The target is a BFD-like [2Fe-2S]-binding domain-containing protein from Wolinella succinogenes.

Target sequence: MFDPHHRVLDRIVCECGGKTTREAIVIFQNTSLPFRKAKKLVTGCDRVCCRKALEKLFDMSFYGEFDLDEIERLLG

The site includes a loop (T31 to P34), a basic patch (R36, K37, R51) and a helix face carrying acidic E55 and D59 and aromatic F58, F62 and Y63. The binder is an antibody Fv.

Starting design: VH: EVKLVESGGGLVQPGGSLSLSCAASGFTFSNYFMTWVRQPPGKALEWLALISNKNLGETTEYSASVKGRFTISRDNSQSILYLQMNALRAEDSATYYCTRKNRLIQYIKYWGQGTTLTVSS VL: DIQMTQSPASLSVSVGETVTITCRATKNIILELAWYQQKQGRSPQLLVYAADRLADGVPSRFSGSGSGTQFSLRINSLQSEDFGNYYCQHADDYPFTFGGGTKLEIK

The two are predicted to dock like this:
Amino acid sequence: MFDPHHRVLDRIVCECGGKTTREAIVIFQNTSLPFRKAKKLVTGCDRVCCRKALEKLFDMSFYGEFDLDEIERLLG
Amino acid sequence: EVKLVESGGGLVQPGGSLSLSCAASGFTFSNYFMTWVRQPPGKALEWLALISNKNLGETTEYSASVKGRFTISRDNSQSILYLQMNALRAEDSATYYCTRKNRLIQYIKYWGQGTTLTVSS
Amino acid sequence: DIQMTQSPASLSVSVGETVTITCRATKNIILELAWYQQKQGRSPQLLVYAADRLADGVPSRFSGSGSGTQFSLRINSLQSEDFGNYYCQHADDYPFTFGGGTKLEIK
């Protein structure tokens, strides 16, 4: 569960792409692709930027239980 | 404690069929992707098949070596993973492992002990 | 499909030595590479994931490195319990193929 108004949700999750954390959660919850391919749907690139934050978000999206403060910390 | 226990291995003639089961416990089975991996005696590990979780519709992926002959499936109410194997060949002789796939980073932390299939000519 | 070429196929080394095992992918897999150890008669155990991250409980004498198509597992100061087979596996796209394995024999 998470605060739907947490400030990180509207933050752009990675400079490679233009998607917010909220949009990334939706993408991750609706794909069976492996992490790197799912990350590419969010970032549009093959770079390793934001990998730690997006790895955690991917796992959290799998269970539907979020620590958004940790995500914000990992995004910097 | 996560536990995965494979069963159903045995001796089968070429062209025969066999179904393997994997009893899972210690986690919410329906939330997890599950896989089968095999290892012929003295040979390398071979990834075989994957089935996604309940929320993603239990979609499947197969290696080319078994596609069309093997079917992965799951019973979420009983927490059992299955592998139906048809048109068996000598090269299918192996120990078969049930594994739990974490979506995160796509690594396999949890393996069963294995069940052995021998296809004798 | 992405193929993994692992080398060497076998090594015979003494306790206390340092070894390096390599894996090459036929396609850029970024960091999506894991290493497993399998002792005789046992299930594989995860050593390294995401190319360079140690799994919980794995001794620090193990380390992974590499990116793209070239990856290495390094074992410093080999112990007698380190003998067995080592496998790489990519997790870039299905199917998640394994390397051919490396048999590590302690002399």
């Amino acid at each position: 569960m998470f605060d739907p108004h947490h400030r990180v949700l509207d933050r752009i999750v990675c400079e490679c792409g233009g998607k917010t954390t909220r949009e990334a959660i939706v993408i991750f919850q609706n794909t069976s692709l492996p992490f790197r391919k799912a990350k590419k749907l969010v970032t549009g690139c093959d770079r390793v930027c934001c990998r730690k934050a997006l790895e955690k978000l991917f796992d959290m999206s799998f269970y539907g239980e979020f620590d958004l403060d940790e995500i914000e910390r990992l995004l910097g | 404690e996560v536990k995965l226990v494979e069963s159903g291995g045995g001796l089968v003639q070429p062209g025969g069929s066999l179904s393997l089961s994997c009893a899972a416990s210690g986690f919410t089975f329906s939330n997890y992707f599950m896989t089968w991996v095999r290892q012929p005696p003295g040979k390398a590990l071979e990834w075989l098949a994957l089935i996604s979780n309940k929320n993603l519709g239990e979609t499947t992926e197969y290696s080319a070596s078994v596609k069309g002959r093997f079917t992965i499936s799951r019973d979420n109410s009983q927490s059992i993973l299955y592998l139906q194997m048809n048109a068996l060949r000598a090269e299918d002789s192996a120990t078969y492992y049930c594994t739990r796939k974490n979506r995160l980073i796509q690594y396999i932390k949890y393996w069963g002990q294995g069940t052995t299939l021998t296809v004798s000519s | 499909d992405i193929q993994m070429t692992q080398s060497p196929a076998s090594l015979s080394v003494s306790v206390g030595e340092t070894v390096t095992i390599t894996c090459r992918a036929t396609k850029n897999i970024i960091l999506e590479l894991a290493w497993y150890q399998q002792k005789q008669g046992r299930s594989p155990q995860l050593l390294v994931y995401a190319a360079d991250r140690l799994a919980d409980g794995v001794p620090s004498r193990f380390s992974g490195s590499g990116s793209g198509t070239q990856f290495s597992l390094r074992i410093n100061s080999l112990q007698s319990e380190d003998f067995g087979n080592y496998y790489c596996q990519h997790a870039d796209d299905y199917p998640f193929t394994f390397g051919g394995g490396t048999k590590l024999e302690i002399k």

H: and L: mark heavy- and light-chain residues, numbered sequentially rather than by an antibody scheme; target residues have no prefix. All structures and outcomes are computed, not measured in the lab. Each variant is compared with the parent, the best design up to that point.

## Variant 1

The mutations are H:Y32Q, H:L104V and H:I105L. H:Y32 lies against F62 and Y63, H:L104 against E55 and D59, and H:I105 has no stable contact. Predicted binding goes up, making this the parent.

H:Q32 only grazes Y63, but H:V104 adds F58, H:L105 reaches E55, and H:R103 gains a hydrogen bond to the L33 backbone. CDR-H3 probably sits better against the helix.

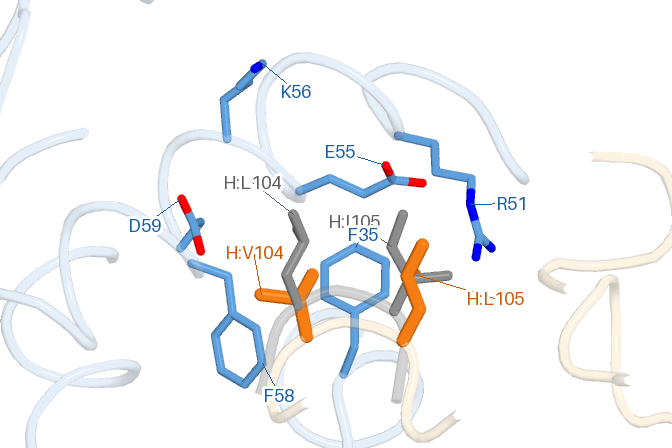
H:L104V and H:I105L near E55, F58 and D59, with old side chains gray, new ones orange and target residues blue. Dashes in these pictures mark polar contacts in a single prediction; the text follows the consensus of the predictions, so the two can differ.

## Variant 2

H:Q32Y, H:R103K and L:D93E alter a glancing contact with Y63, an arginine that bonds to the T31 and L33 backbone and leans on S32, F58 and F62, and a contact with K37. In simulations, this variant binds far less favorably than the parent.

No reliable pose emerges, so the cause is unclear.

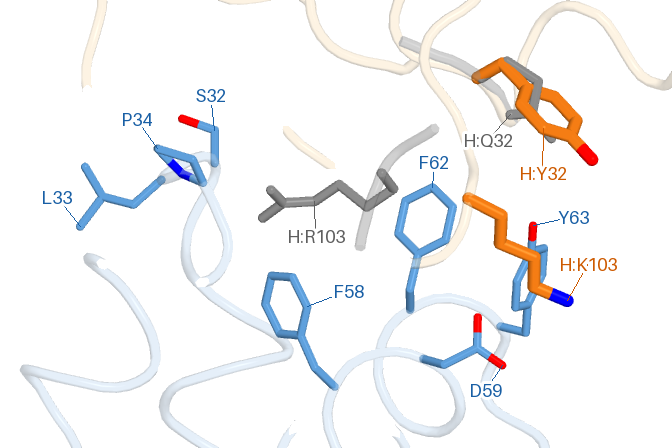
H:R103K and H:Q32Y near L33, F62 and Y63, overlaid on the parent's pose.

## Variant 3

H:N31 grazes F62, H:T59 grazes S32, and L:D92 forms a salt bridge with R36. When H:N31L, H:T59I and L:D92Y are introduced, predicted binding is greatly weakened.

The pose is uncertain. Tyrosine cannot balance the charge of R36, which may contribute.

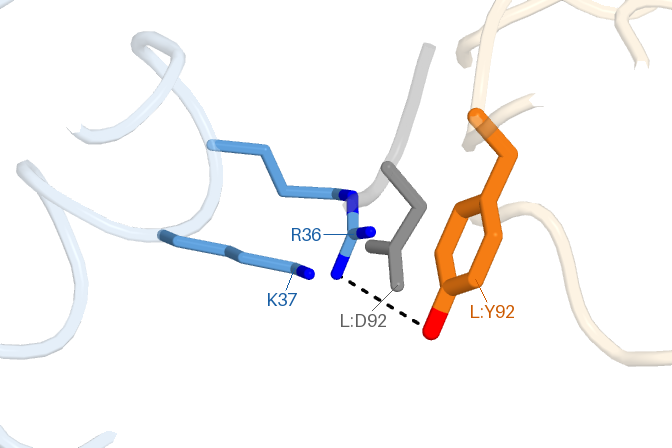
L:D92Y beside R36 and K37.

## Variant 4

H:F33L, H:R103Y and L:D92S replace a ring resting on S32 and F62, the backbone-binding arginine and the R36 salt bridge. The computed call: much worse.

H:L33 loses steady contact, H:Y103 keeps only F58 and F62, and L:S92 hydrogen-bonds to R36. H:L56 also slips off N30 and T31. Lost packing and charge pairing plausibly outweigh gains such as a bridge from L:D93 to K37.

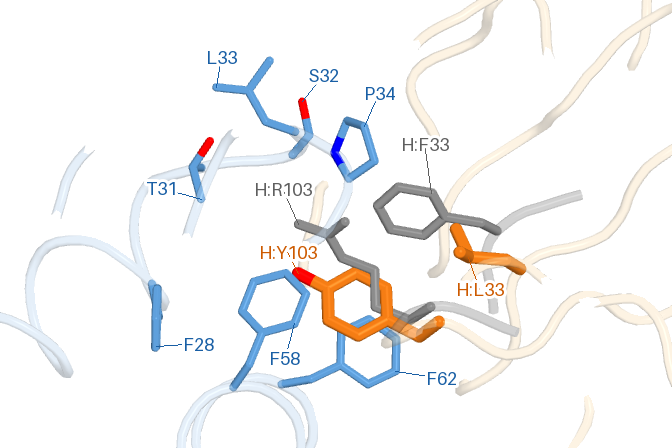
H:R103Y and H:F33L near S32, F58 and F62.

## Variant 5

H:S52 brushes S32, H:L56 covers N30 to S32, and H:R103 bonds to the same loop. Swap in H:S52Y, H:L56K and H:R103M, and the design is predicted to be a much weaker binder.

Its placement is unresolved; added bulk and charge may disturb the fit around S32.

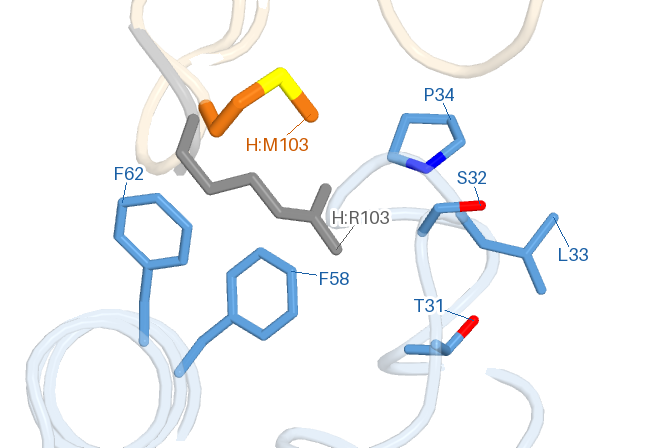
H:R103M near T31, L33 and F58, overlaid on the parent's pose.

## Variant 6

H:T59V, L:D93E and L:Y94H change light contact with S32, contact with K37, and a tyrosine that hydrogen-bonds to the S32 backbone and rests on P34. Predicted binding drops sharply.

There is no dependable pose. Histidine may be too short to reproduce the tyrosine's bond.

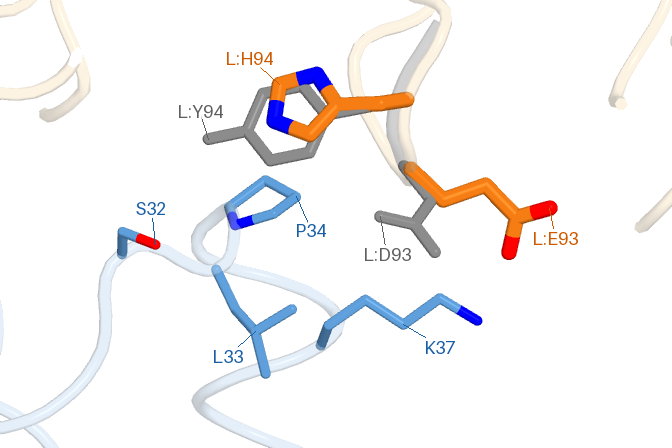
L:Y94H and L:D93E near S32, P34 and K37, overlaid on the parent's pose.

## Variant 7

H:F33V, H:L105M and L:F96W replace residues touching S32 and F62, E55, and P34, respectively. The modelled variant binds far less favorably than the parent.

It cannot be placed with confidence. Removing one ring and enlarging another may spoil packing around the target loop.

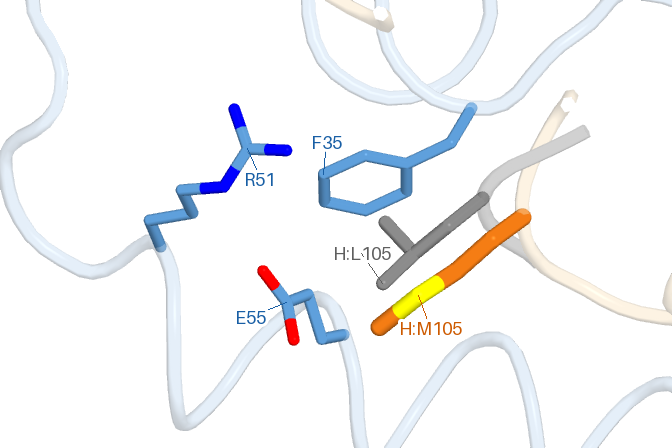
H:L105M near F35, R51 and E55, overlaid on the parent's pose.

## Variant 8

H:T59 skims S32, H:R103 holds the loop backbone, and L:D92 pairs with R36. With H:T59S, H:R103D and L:D92Q, binding is expected to weaken greatly.

No convincing pose results. Neutralizing L:D92 and putting a carboxylate beside F58 and F62 are both plausible costs.

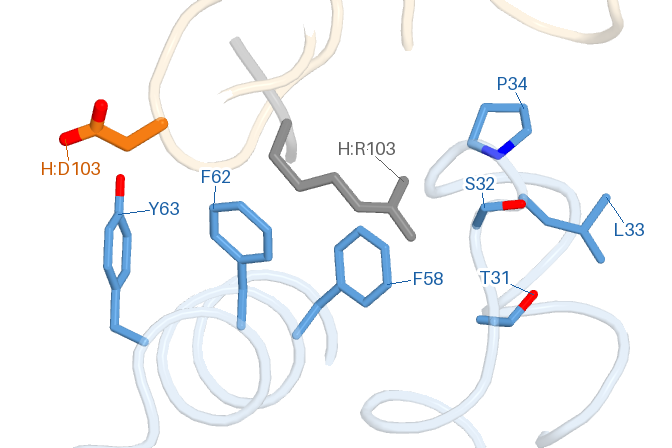
H:R103D near L33, F58 and F62, overlaid on the parent's pose.

## Variant 9

H:T59P, L:E32D and L:Y94F affect two contacts with S32 and a glutamate that lies against R36 and bridges to R51. The prediction: much worse.

The pose is doubtful. Aspartate may fall short of R51, and phenylalanine lacks a hydroxyl to offer S32.

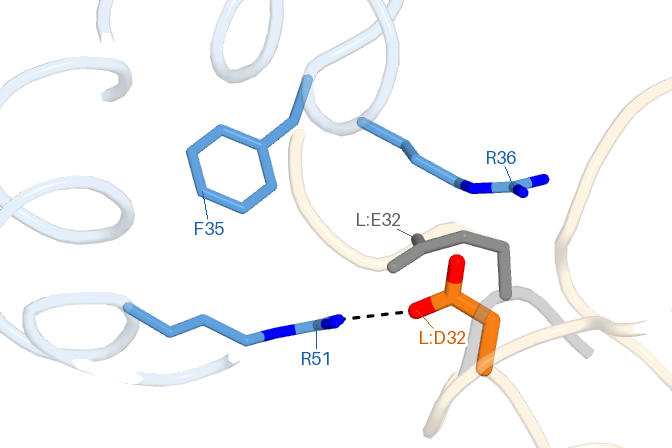
L:E32D near F35, R36 and R51.

## Variant 10

H:L105 touches E55, L:L31 touches V48 and R51, and L:Y94 holds S32 and P34. Swapping in H:L105F, L:L31W and L:Y94F gives a far weaker predicted binder.

H:F105 keeps E55 and L:W31 adds R36, but L:F94 loses steady contact and the bridge from L:E32 to R51 disappears. These light-chain losses are the likely cause.

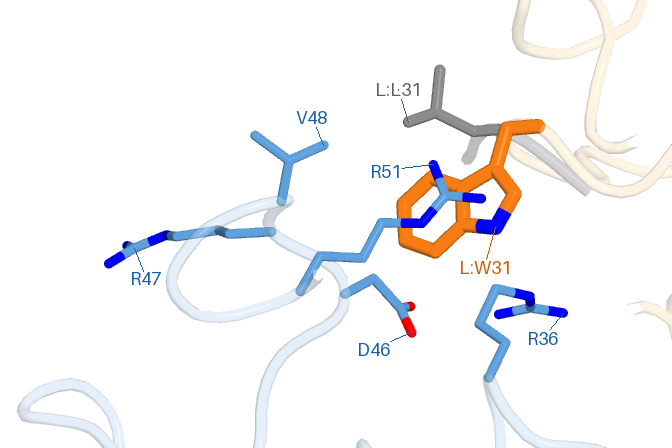
L:L31W near R36, V48 and R51.

## Variant 11

H:F33M, L:E32G and L:D92E replace the ring on S32 and F62 and the acids paired with R51 and R36. Computed binding falls steeply.

L:E92 preserves its salt bridge, but L:G32 has no stable contact and H:M33 keeps only F62. New hydrogen bonds to F62 and Y63 apparently cannot make up for losing the R51 bridge and S32 packing.

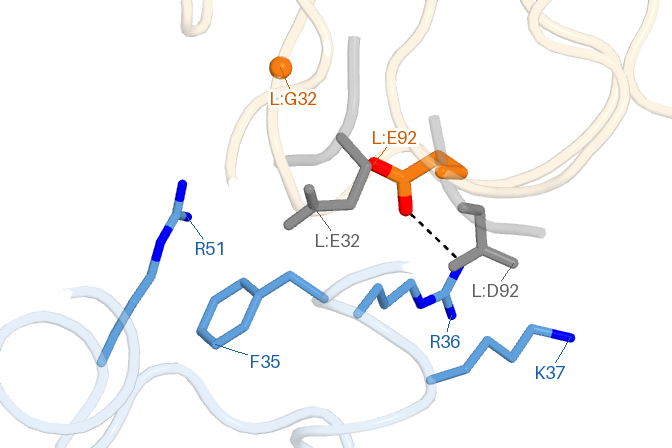
L:D92E and L:E32G near R36, K37 and R51.

## Variant 12

The mutations are H:R103I, H:V104L and L:D92Y. The old residues contact the loop backbone, the helix at E55, F58 and D59, and R36. In simulations, the variant binds much less favorably.

No trustworthy pose is available to explain this, though an acid facing R36 is again missing.

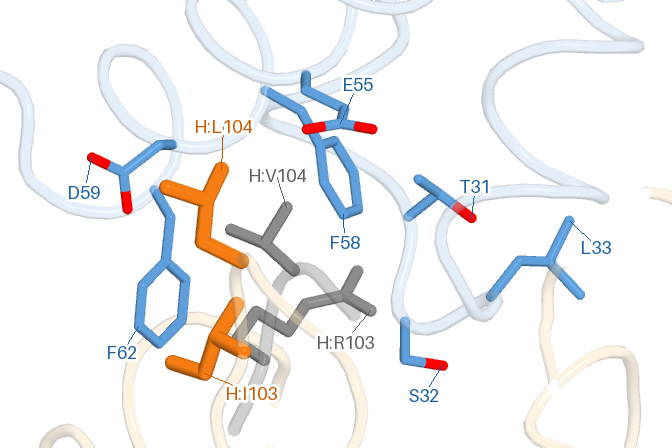
H:R103I and H:V104L near E55, F58 and F62, overlaid on the parent's pose.

## Variant 13

H:N102 and H:I108 have no steady target contact, while L:D93 rests against K37. When H:N102D, H:I108M and L:D93E are introduced, predicted binding improves, and this becomes the parent.

L:E93 forms a salt bridge with K37, perhaps through its longer reach, and H:T59 hydrogen-bonds to S32. H:D102 and H:M108 still make no stable contact but could shape CDR-H3. L:D93E also appears in variants 2 and 6, so it does not guarantee a gain.

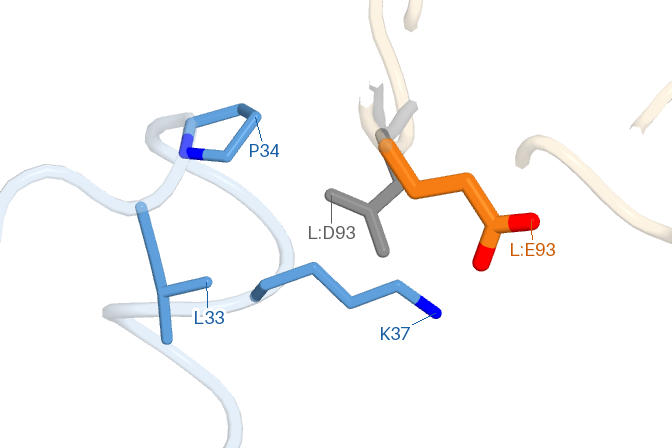
L:D93E near L33, P34 and K37.

## Variant 14

H:Q106S, L:N28T and L:F96R change two residues lying on P34 and one grazing R36. The modelled verdict: much worse.

The pose is unreliable. A smaller side chain and a charged one probably cover the nonpolar proline poorly.

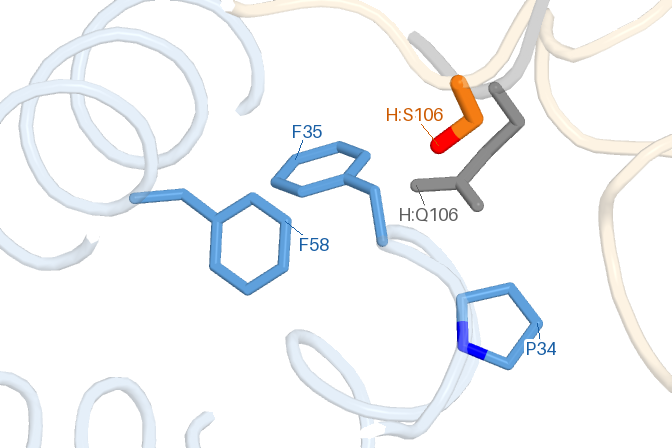
H:Q106S near P34, F35 and F58, overlaid on the parent's pose.

## Variant 15

L:E93 pairs with K37, L:Y94 holds S32 and P34, and L:F96 also meets P34. Swap in L:E93F, L:Y94F and L:F96L, and the design is expected to bind far more weakly.

No clear pose forms, possibly because CDR-L3 gives up a charge, a hydroxyl and a ring together.

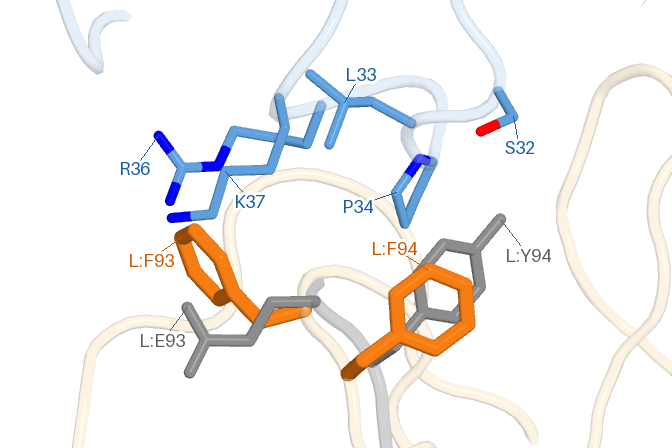
L:Y94F and L:E93F near S32, P34 and K37, overlaid on the parent's pose.

## Variant 16

H:R103Q, H:L105F and L:A91V replace the backbone-binding arginine, a contact with E55 and a faint one with P34. Predicted binding rises, and all three are kept.

H:Q103 rests on F58 and F62 without the backbone bonds, so arginine is not essential here. H:F105 stays on E55, L:V91 still grazes P34, and H:Q32 gains a hydrogen bond to Y63. H:T59 loses its S32 bond and H:V104 leaves F58. These mixed changes do not clearly explain the gain.

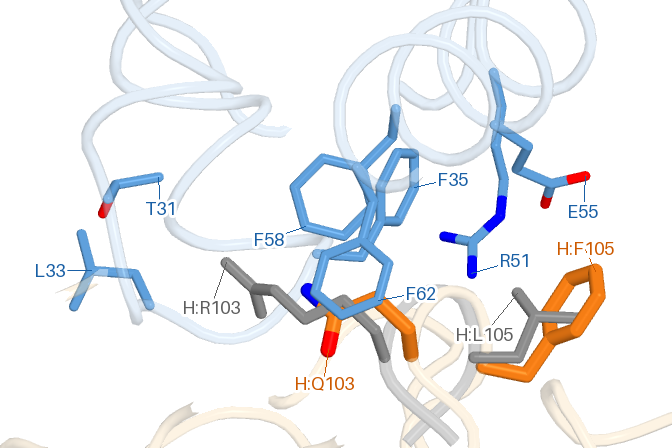
H:R103Q and H:L105F near E55, F58 and F62.

## The resulting design

Variant 16 is the best overall, with a confidently modelled interface and far better predicted binding than the start. It carries H:Y32Q, H:N102D, H:R103Q, H:L104V, H:I105F, H:I108M, L:A91V and L:D93E.

Final design: VH: EVKLVESGGGLVQPGGSLSLSCAASGFTFSNQFMTWVRQPPGKALEWLALISNKNLGETTEYSASVKGRFTISRDNSQSILYLQMNALRAEDSATYYCTRKDQVFQYMKYWGQGTTLTVSS VL: DIQMTQSPASLSVSVGETVTITCRATKNIILELAWYQQKQGRSPQLLVYAADRLADGVPSRFSGSGSGTQFSLRINSLQSEDFGNYYCQHVDEYPFTFGGGTKLEIK

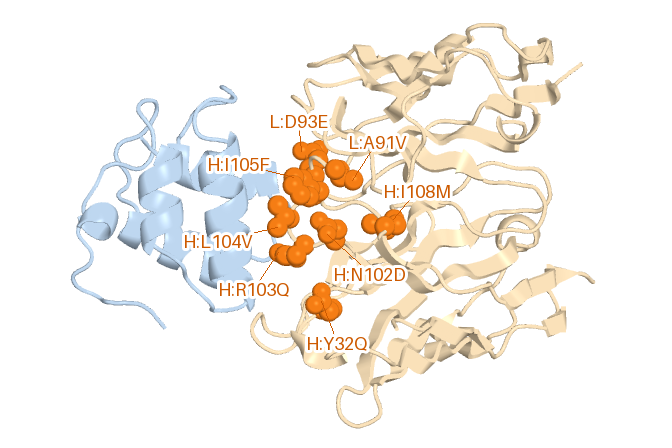
The final complex, with the target pale blue, the binder pale orange and side chains that differ from the start as orange spheres.

Mutations always come in groups, so preferences at single positions are inferences. The predictions favor acids facing the basic patch: L:E32 for R51, L:D92 for R36 and K37, and L:E93 for K37. Along the target loop, they favor aromatic H:F33 on S32, nonpolar H:L56 over N30 to S32, and L:Y94, L:F96 and H:Q106 around P34, with the tyrosine also bonding to the S32 backbone.

The helix face leaves more room for improvement. It suits polar H:Q32 at Y63, H:Q103 against F58 and F62, compact H:V104 at E55 and D59, and leucine or phenylalanine at H:105.

The predictions argue against neutralizing L:D92, shortening L:E32, or replacing H:F33, L:Y94 or L:F96: every variant that includes one of these changes fares much worse.